The DUF2007 domain-containing protein from Erysipelotrichales poses a problem of mixed chemistry. The site considered here includes the edge of a β-strand, whose backbone amides and carbonyls need hydrogen-bond partners in the proper register, together with a helix and loops that present charged, polar and nonpolar side chains. A binder has to satisfy the backbone and accommodate those side chains while keeping its own fold. The variants below explore this problem with a minibinder of 90 residues. All structures and outcomes are computed predictions, and none has been tested by experiment.

Target sequence: MDMIAIWNRKEIMVTDNMERLAKARYALQGAGIQYSLITKNLSAVNRSAPPIAQGSHHNDAMYYLYVHKKDEDMALHVIQEAIRSF

Starting binder sequence: SKKYLVEMIATLTIKEGGKETEETPPAPVIIPEGRLDAFFKGIVMEEVKKPGAIVEVQVAKNKVTITVVIEDGDKKTDLTIDADKTELPN

In silico complex, binder last:
Amino acid sequence: MDMIAIWNRKEIMVTDNMERLAKARYALQGAGIQYSLITKNLSAVNRSAPPIAQGSHHNDAMYYLYVHKKDEDMALHVIQEAIRSF
Amino acid sequence: SKKYLVEMIATLTIKEGGKETEETPPAPVIIPEGRLDAFFKGIVMEEVKKPGAIVEVQVAKNKVTITVVIEDGDKKTDLTIDADKTELPN
């Protein structure tokens, strides 16, 4: 079991879209591909900004999806198959 | 239908004077395969709500590692959750 670290990872997706992220995660899981997901909550950088007055809240998180470099080609393949549908 | 035994160890470190907190692991839980994703997602979503949080989740066949780093001024909080999952016989 190899840890995914900064020196051996490849960034395969950066998104704020939770549906697209979920499709990518499920594709990797179904193919048995280990992945690392980094979530950054951007709300902290906006310390003085008031919340939006509306009832709906858009998530300010950004999602960074990585795989080990050895898995890059397969990961891209399964993600493209999972997402290209419309 | 596959079931998994999930064993977790949580380590919390707060660096604002070099203090470190020992954590008692929660009791192991049995989780059906179809509920594994929701279980770990629930943990991650609670941590991501914290302002300034950076959450990393590594997902492998038998292991999930969640790392949360929160920096708030001169205070740094590190939480690490190591979860081992073992497939149970039916």

In the starting model, the binder's fourth strand pairs with the target's edge strand: binder Ala53, Val55, Val57 and Val59 form backbone hydrogen bonds with target Asn41, Thr39, Leu37 and Tyr35, respectively. The binder's first helix lies alongside, reaching from target Arg25 to Asn41. Each replacement is made in the working design, meaning the best sequence so far, and is judged against it.

## Variant 1: Q58W

Here Q58W is examined, and predicted binding to the target is greatly diminished by it. Binder Gln58, on the fourth strand, lies against target Ile4 and Ser36 and forms a hydrogen bond to the backbone of Ile4. With tryptophan in its place, the binder cannot be positioned reliably on the target. A plausible inference is that the rigid indole ring is too large for the space beside the paired strands. Gln58 is retained.

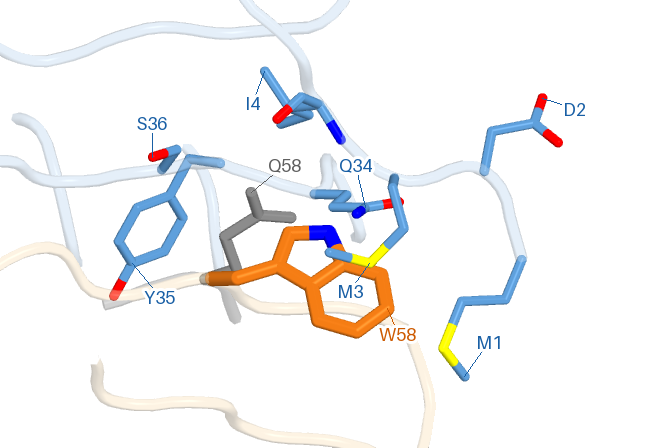
Q58W laid onto the earlier design's pose, with the old side chain in gray, the new one in orange, and target residues including Ile4, Gln34 and Ser36 in blue. Throughout, dashed lines are the polar contacts of just the one model drawn; some don't hold up in repeat predictions, and the text doesn't count them.

## Variant 2: G52V

The binder bearing G52V is predicted to stick to the target less well than the working design. Binder Gly52 sits in the loop leading into the fourth strand and only grazes target Asn41 and Ala44. The valine variant has no dependable bound arrangement. Glycine can adopt backbone angles that are costly for a β-branched residue, so the replacement may distort the approach to the strand. It is set aside.

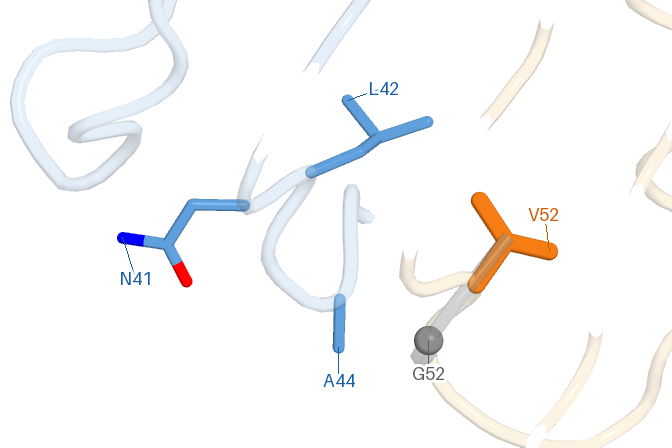
G52V beside target Asn41, Leu42 and Ala44.

## Variant 3: K49E

The computed effect of K49E on binding is about neutral. Binder Lys49, at the end of the first helix, makes only glancing contact with target Asn41, and glutamate does the same. Neither side chain has a charged partner on the target, which probably explains why reversing the charge matters so little. The working design keeps lysine.

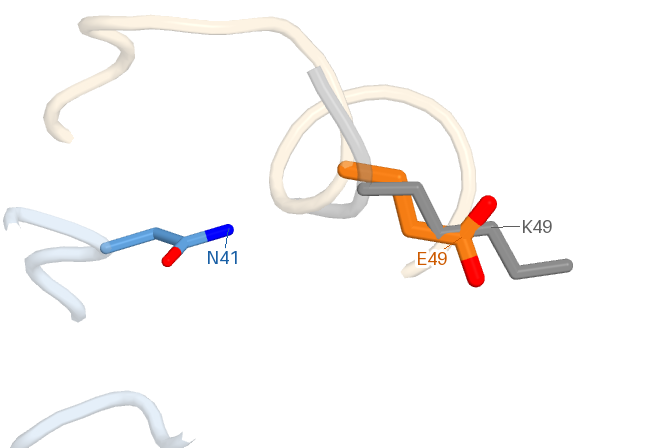
K49E beside target Asn41.

## Variant 4: Q58P

Against the target, the Q58P variant is predicted to perform far worse than the working design. The model that placed binder Gln58 against target Ile4 and Ser36 gives way to one too uncertain to interpret. Proline lacks an amide hydrogen, and its ring restricts the backbone to angles poorly suited to a regular sheet. Between binder Val57 and Val59, both of which pair with the target, it probably disrupts the strand itself. The replacement is not kept.

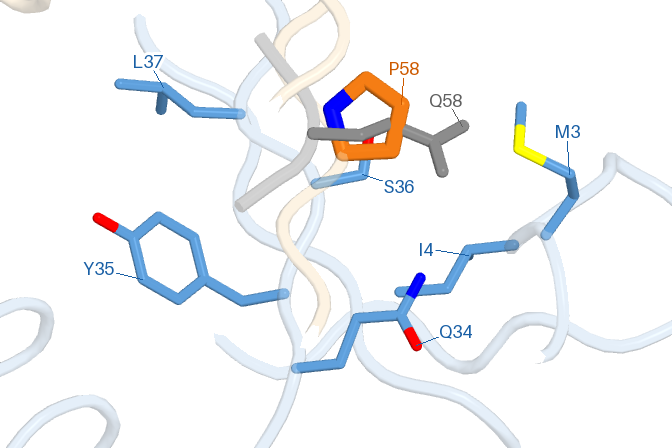
Q58P laid onto the earlier design's pose, near target Ile4, Tyr35, Ser36 and Leu37.

## Variant 5: G52A

Consider G52A, which tends to worsen binding in the model. Binder Gly52 has only marginal contact with target Asn41 and Ala44, yet adding a methyl group leaves the binder without a convincing placement. Since both alanine and valine fare worse, branching alone cannot be the explanation. The loop more likely needs a conformation, or a closeness of fit, that any side chain hinders. Glycine stays.

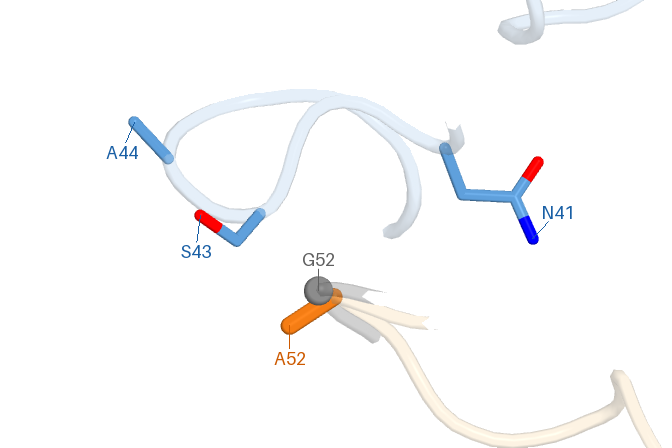
G52A beside target Asn41, Ser43 and Ala44.

## Variant 6: N62F

With N62F, predicted affinity for the target will probably stay put. Binder Asn62 lies in the loop between the fourth and fifth strands and has no persistent contact with the target, and phenylalanine makes none either. An aromatic ring generally helps when it has a surface to bury itself against, and the target appears to offer none here. Asn62 is retained.

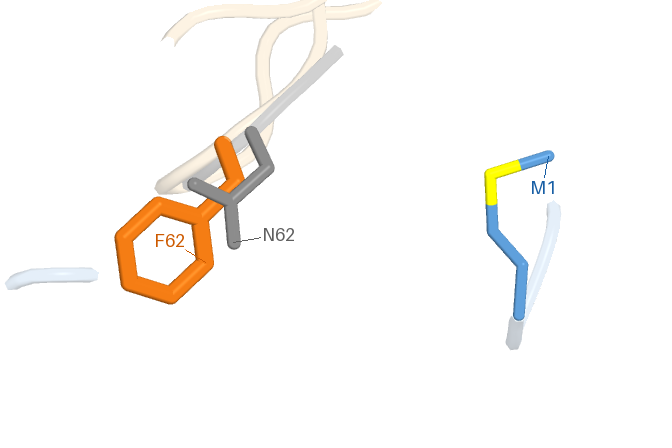
N62F shown with target Met1.

## Variant 7: I31L

Here I31L is examined, and modelled binding is enhanced by it. Position 31 is on the binder's third strand, where neither isoleucine nor leucine is in steady contact with the target, so the contacts do not explain the gain. Moving the branch point one carbon farther from the backbone might improve the binder's own packing, but this is conjecture. I31L enters the working design.

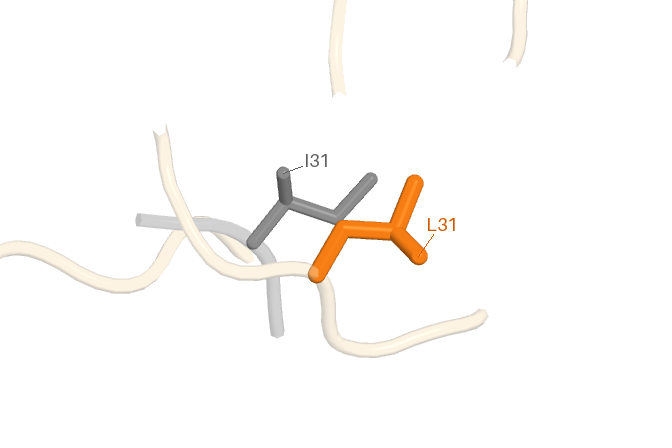
I31L, with no target residue near enough to be drawn.

## Variant 8: D37E

The binder bearing D37E is expected to hold the target more weakly than the working design. Binder Asp37, in the first helix, forms a salt bridge with Arg25 on a target helix. Glutamate preserves the negative charge, but the variant yields no trustworthy model of the complex. Its extra methylene group may carry the carboxylate out of position and add flexibility, which suggests that charge alone is insufficient here. Aspartate is kept.

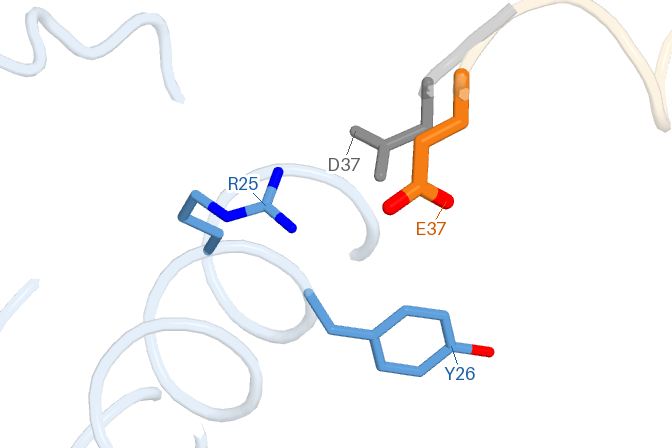
D37E beside target Arg25 and Tyr26.

## Variant 9: A60W

The predicted effect of A60W on binding is negative. Binder Ala60, in the loop just after the fourth strand, rests against target Met1 and Gln34. Tryptophan exchanges Met1 for Met3, stays against Gln34 and adds a hydrogen bond to it. These contacts look favorable and do not account for the decline, although fitting so large a ring may strain the loop. The working design retains alanine.

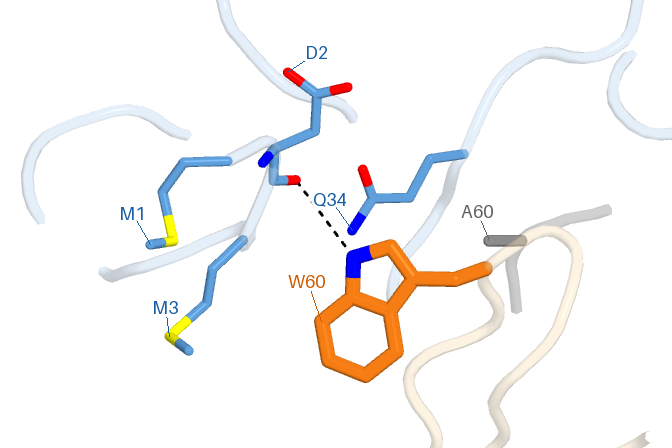
A60W among target Met1, Asp2, Met3 and Gln34.

## Variant 10: K41M

Against the target, the K41M variant is computed to perform far better than the working design. Binder Lys41, on the first helix, merely brushes target Met18 in the working design, and in the starting model its positive charge lies close to that of target Arg25. Methionine instead settles against target Arg25 and Leu37. The likely benefit is twofold: a repulsive charge disappears, and a flexible nonpolar chain can cover the leucine and the aliphatic part of the arginine.

Nearby, binder Asp37 gains a hydrogen bond and packing with target Tyr26, and binder Val57 comes to rest on target Leu37, while binder Lys63 loses contact with target Met1. K41M is carried forward with I31L.

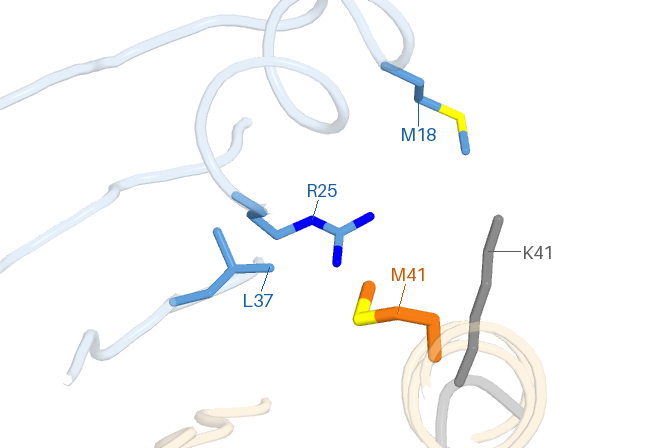
K41M among target Met18, Arg25 and Leu37.

## Variant 11: E47Q

Consider E47Q, which tends to leave predicted binding alone. Although binder Glu47 belongs to the first helix, it does not consistently touch the target, and neither does glutamine. Backbone hydrogen bonds from binder Lys50 and Ala53 to target Asn41, seen in the starting model, reappear without a clear benefit. The charge at position 47 seems unimportant to the interface, and the working design is unchanged.

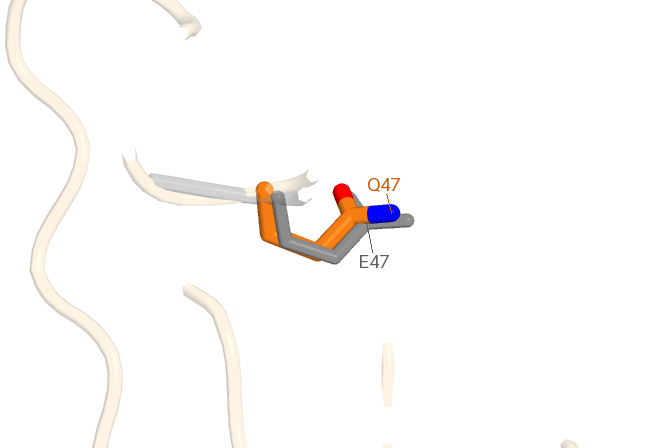
E47Q, with no target residue close enough to appear.

## Variant 12: D37Q

With D37Q, affinity for the target is expected to decrease. Binder Asp37 now combines its salt bridge to target Arg25 with a hydrogen bond and packing at Tyr26. Glutamine forms hydrogen bonds to target Arg25 and Gln29 and lies against Tyr26 and Gln29, but a neutral amide cannot form an ion pair. Elsewhere, binder Lys63 regains target Met1, and binder Gln58 loses a hydrogen bond to target Gln34. Together with D37E, this suggests that the site prefers a negative charge on a short side chain. Asp37 stays.

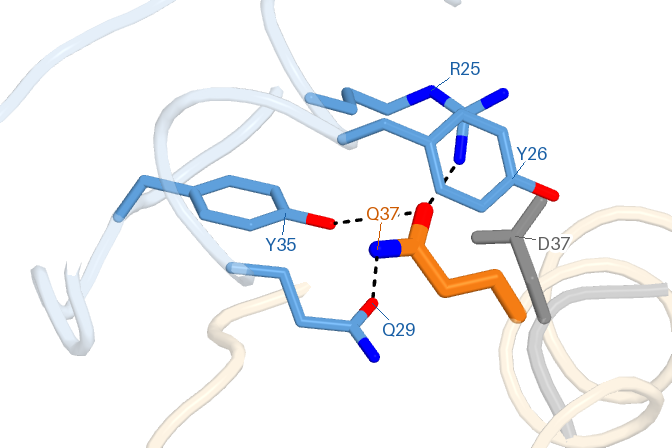
D37Q among target Arg25, Tyr26, Gln29 and Tyr35.

## Variant 13: V57M

Here V57M is examined, and computed binding is enhanced by it. Binder Val57, on the fourth strand, pairs with the backbone of target Leu37 and also packs against that residue. Methionine preserves the backbone pairing but gives up the packing. New contacts arise on the binder's first helix, where Val44 meets target Thr39 and Val48 meets target Lys40. The gain may therefore be indirect, with the longer, more pliable side chain letting the helix seat differently. V57M joins I31L and K41M in the working design.

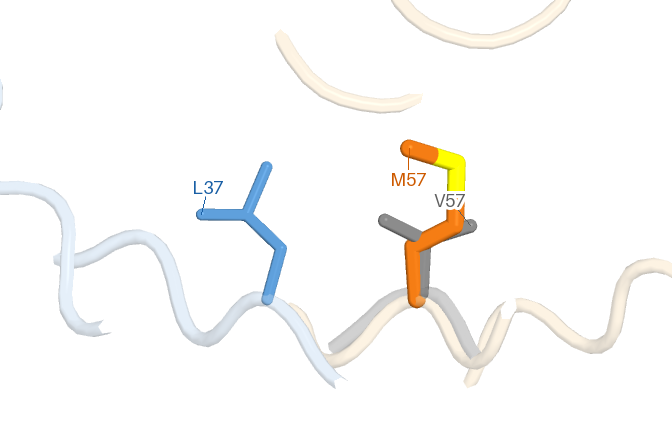
V57M beside target Leu37.

## Variant 14: Q58V

The binder bearing Q58V is predicted to stick about as well as the working design. Binder Gln58 forms hydrogen bonds to target Gln34 and the Ile4 backbone while lying against Ile4 and Ser36. Valine loses these bonds and nestles against Gln34 and Ser36, and its strong preference for β-strands may compensate. The large penalties for tryptophan and proline thus probably reflect bulk and backbone geometry more than lost side-chain hydrogen bonds. With no clear gain, glutamine remains.

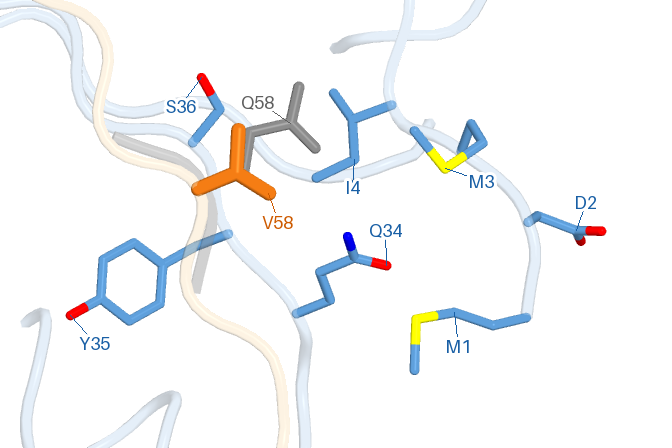
Q58V near target Ile4, Gln34 and Ser36.

## Variant 15: K63R

The modelled effect of K63R on binding is essentially neutral. Binder Lys63, on the fifth strand, leans on target Met1, as does arginine. Both are long, positively charged side chains and seem interchangeable in this role. A backbone hydrogen bond appears between binder Lys49 and target Asn41 but brings no evident advantage. Lys63 is kept.

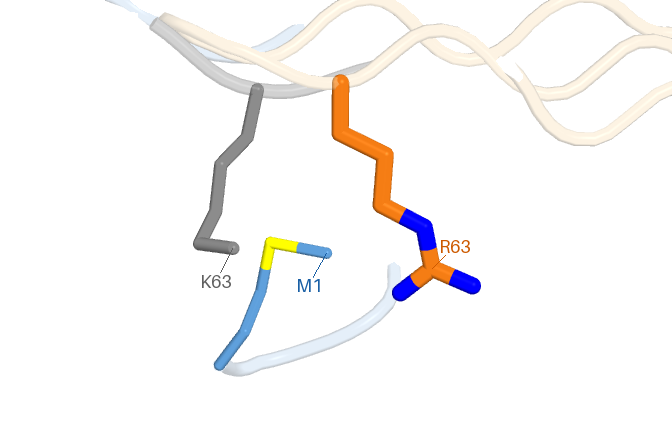
K63R beside target Met1.

## Variant 16: V55F

Against the target, the V55F variant is predicted to perform far worse than the working design. Binder Val55, on the fourth strand, pairs with the backbone of target Thr39, and phenylalanine maintains that pairing. The changes fall mainly on the first helix, where binder Val44, Met45 and Val48 lose their packing against target Thr39, Tyr63 and Lys40, respectively. Met45 shifts to target Met18, and binder Pro51 touches target Ala44. The bulky ring appears to push the helix out of its seat even though the strand remains paired. Valine is retained.

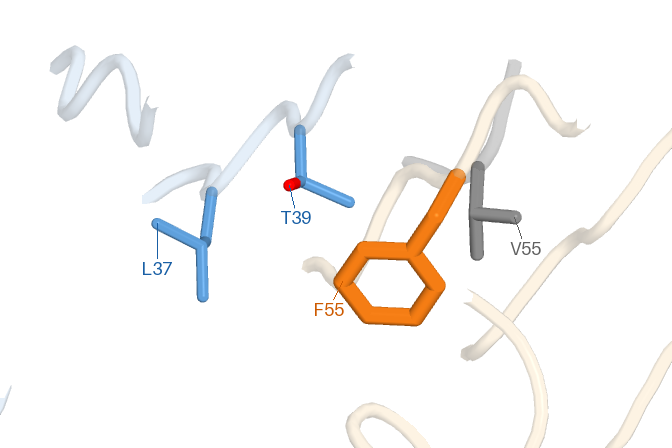
V55F beside target Leu37 and Thr39.

## The resulting design

The best design of the series carries I31L, K41M and V57M. It is predicted to bind far better than the starting sequence, and its interface is modelled with confidence.

Final binder sequence: SKKYLVEMIATLTIKEGGKETEETPPAPVILPEGRLDAFFMGIVMEEVKKPGAIVEMQVAKNKVTITVVIEDGDKKTDLTIDADKTELPN

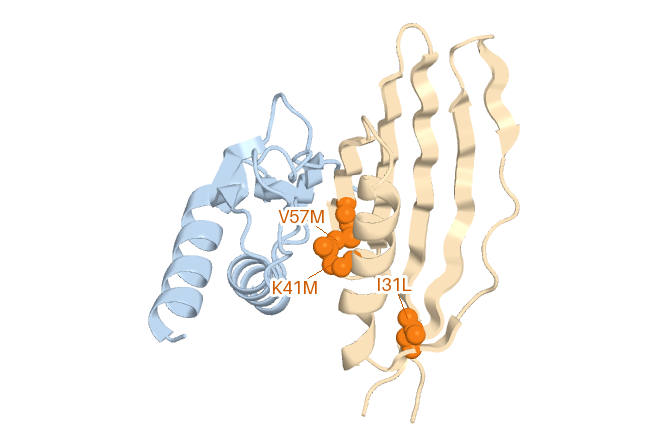
The whole final complex, with the target in pale blue, the binder in pale orange, and the side chains that differ from the start as orange spheres.

The predictions favor a binder that pairs a regular strand with the target's edge, through the backbones of binder positions 55, 57 and 59 and target Thr39, Leu37 and Tyr35. Along that strand they prefer compact valine at 55 and flexible methionine at 57, and accept either glutamine or valine at 58. The adjacent binder helix supplies the rest of the main interface, with a short acidic side chain at 37 for target Arg25, an uncharged methionine at 41 against target Arg25 and Leu37, and nonpolar residues at 44, 45 and 48 against target Thr39, Tyr63 and Lys40. Away from the interface, leucine is preferred at binder position 31, while the replacements tried at 47, 49, 62 and 63 make little difference.

The same predictions argue against large aromatic rings at binder positions 55, 58 and 60, proline within the pairing strand, and even a small side chain in place of Gly52. Opposite target Arg25, they disfavor a longer side chain at binder position 37, whether acidic or neutral, and a positively charged lysine at 41.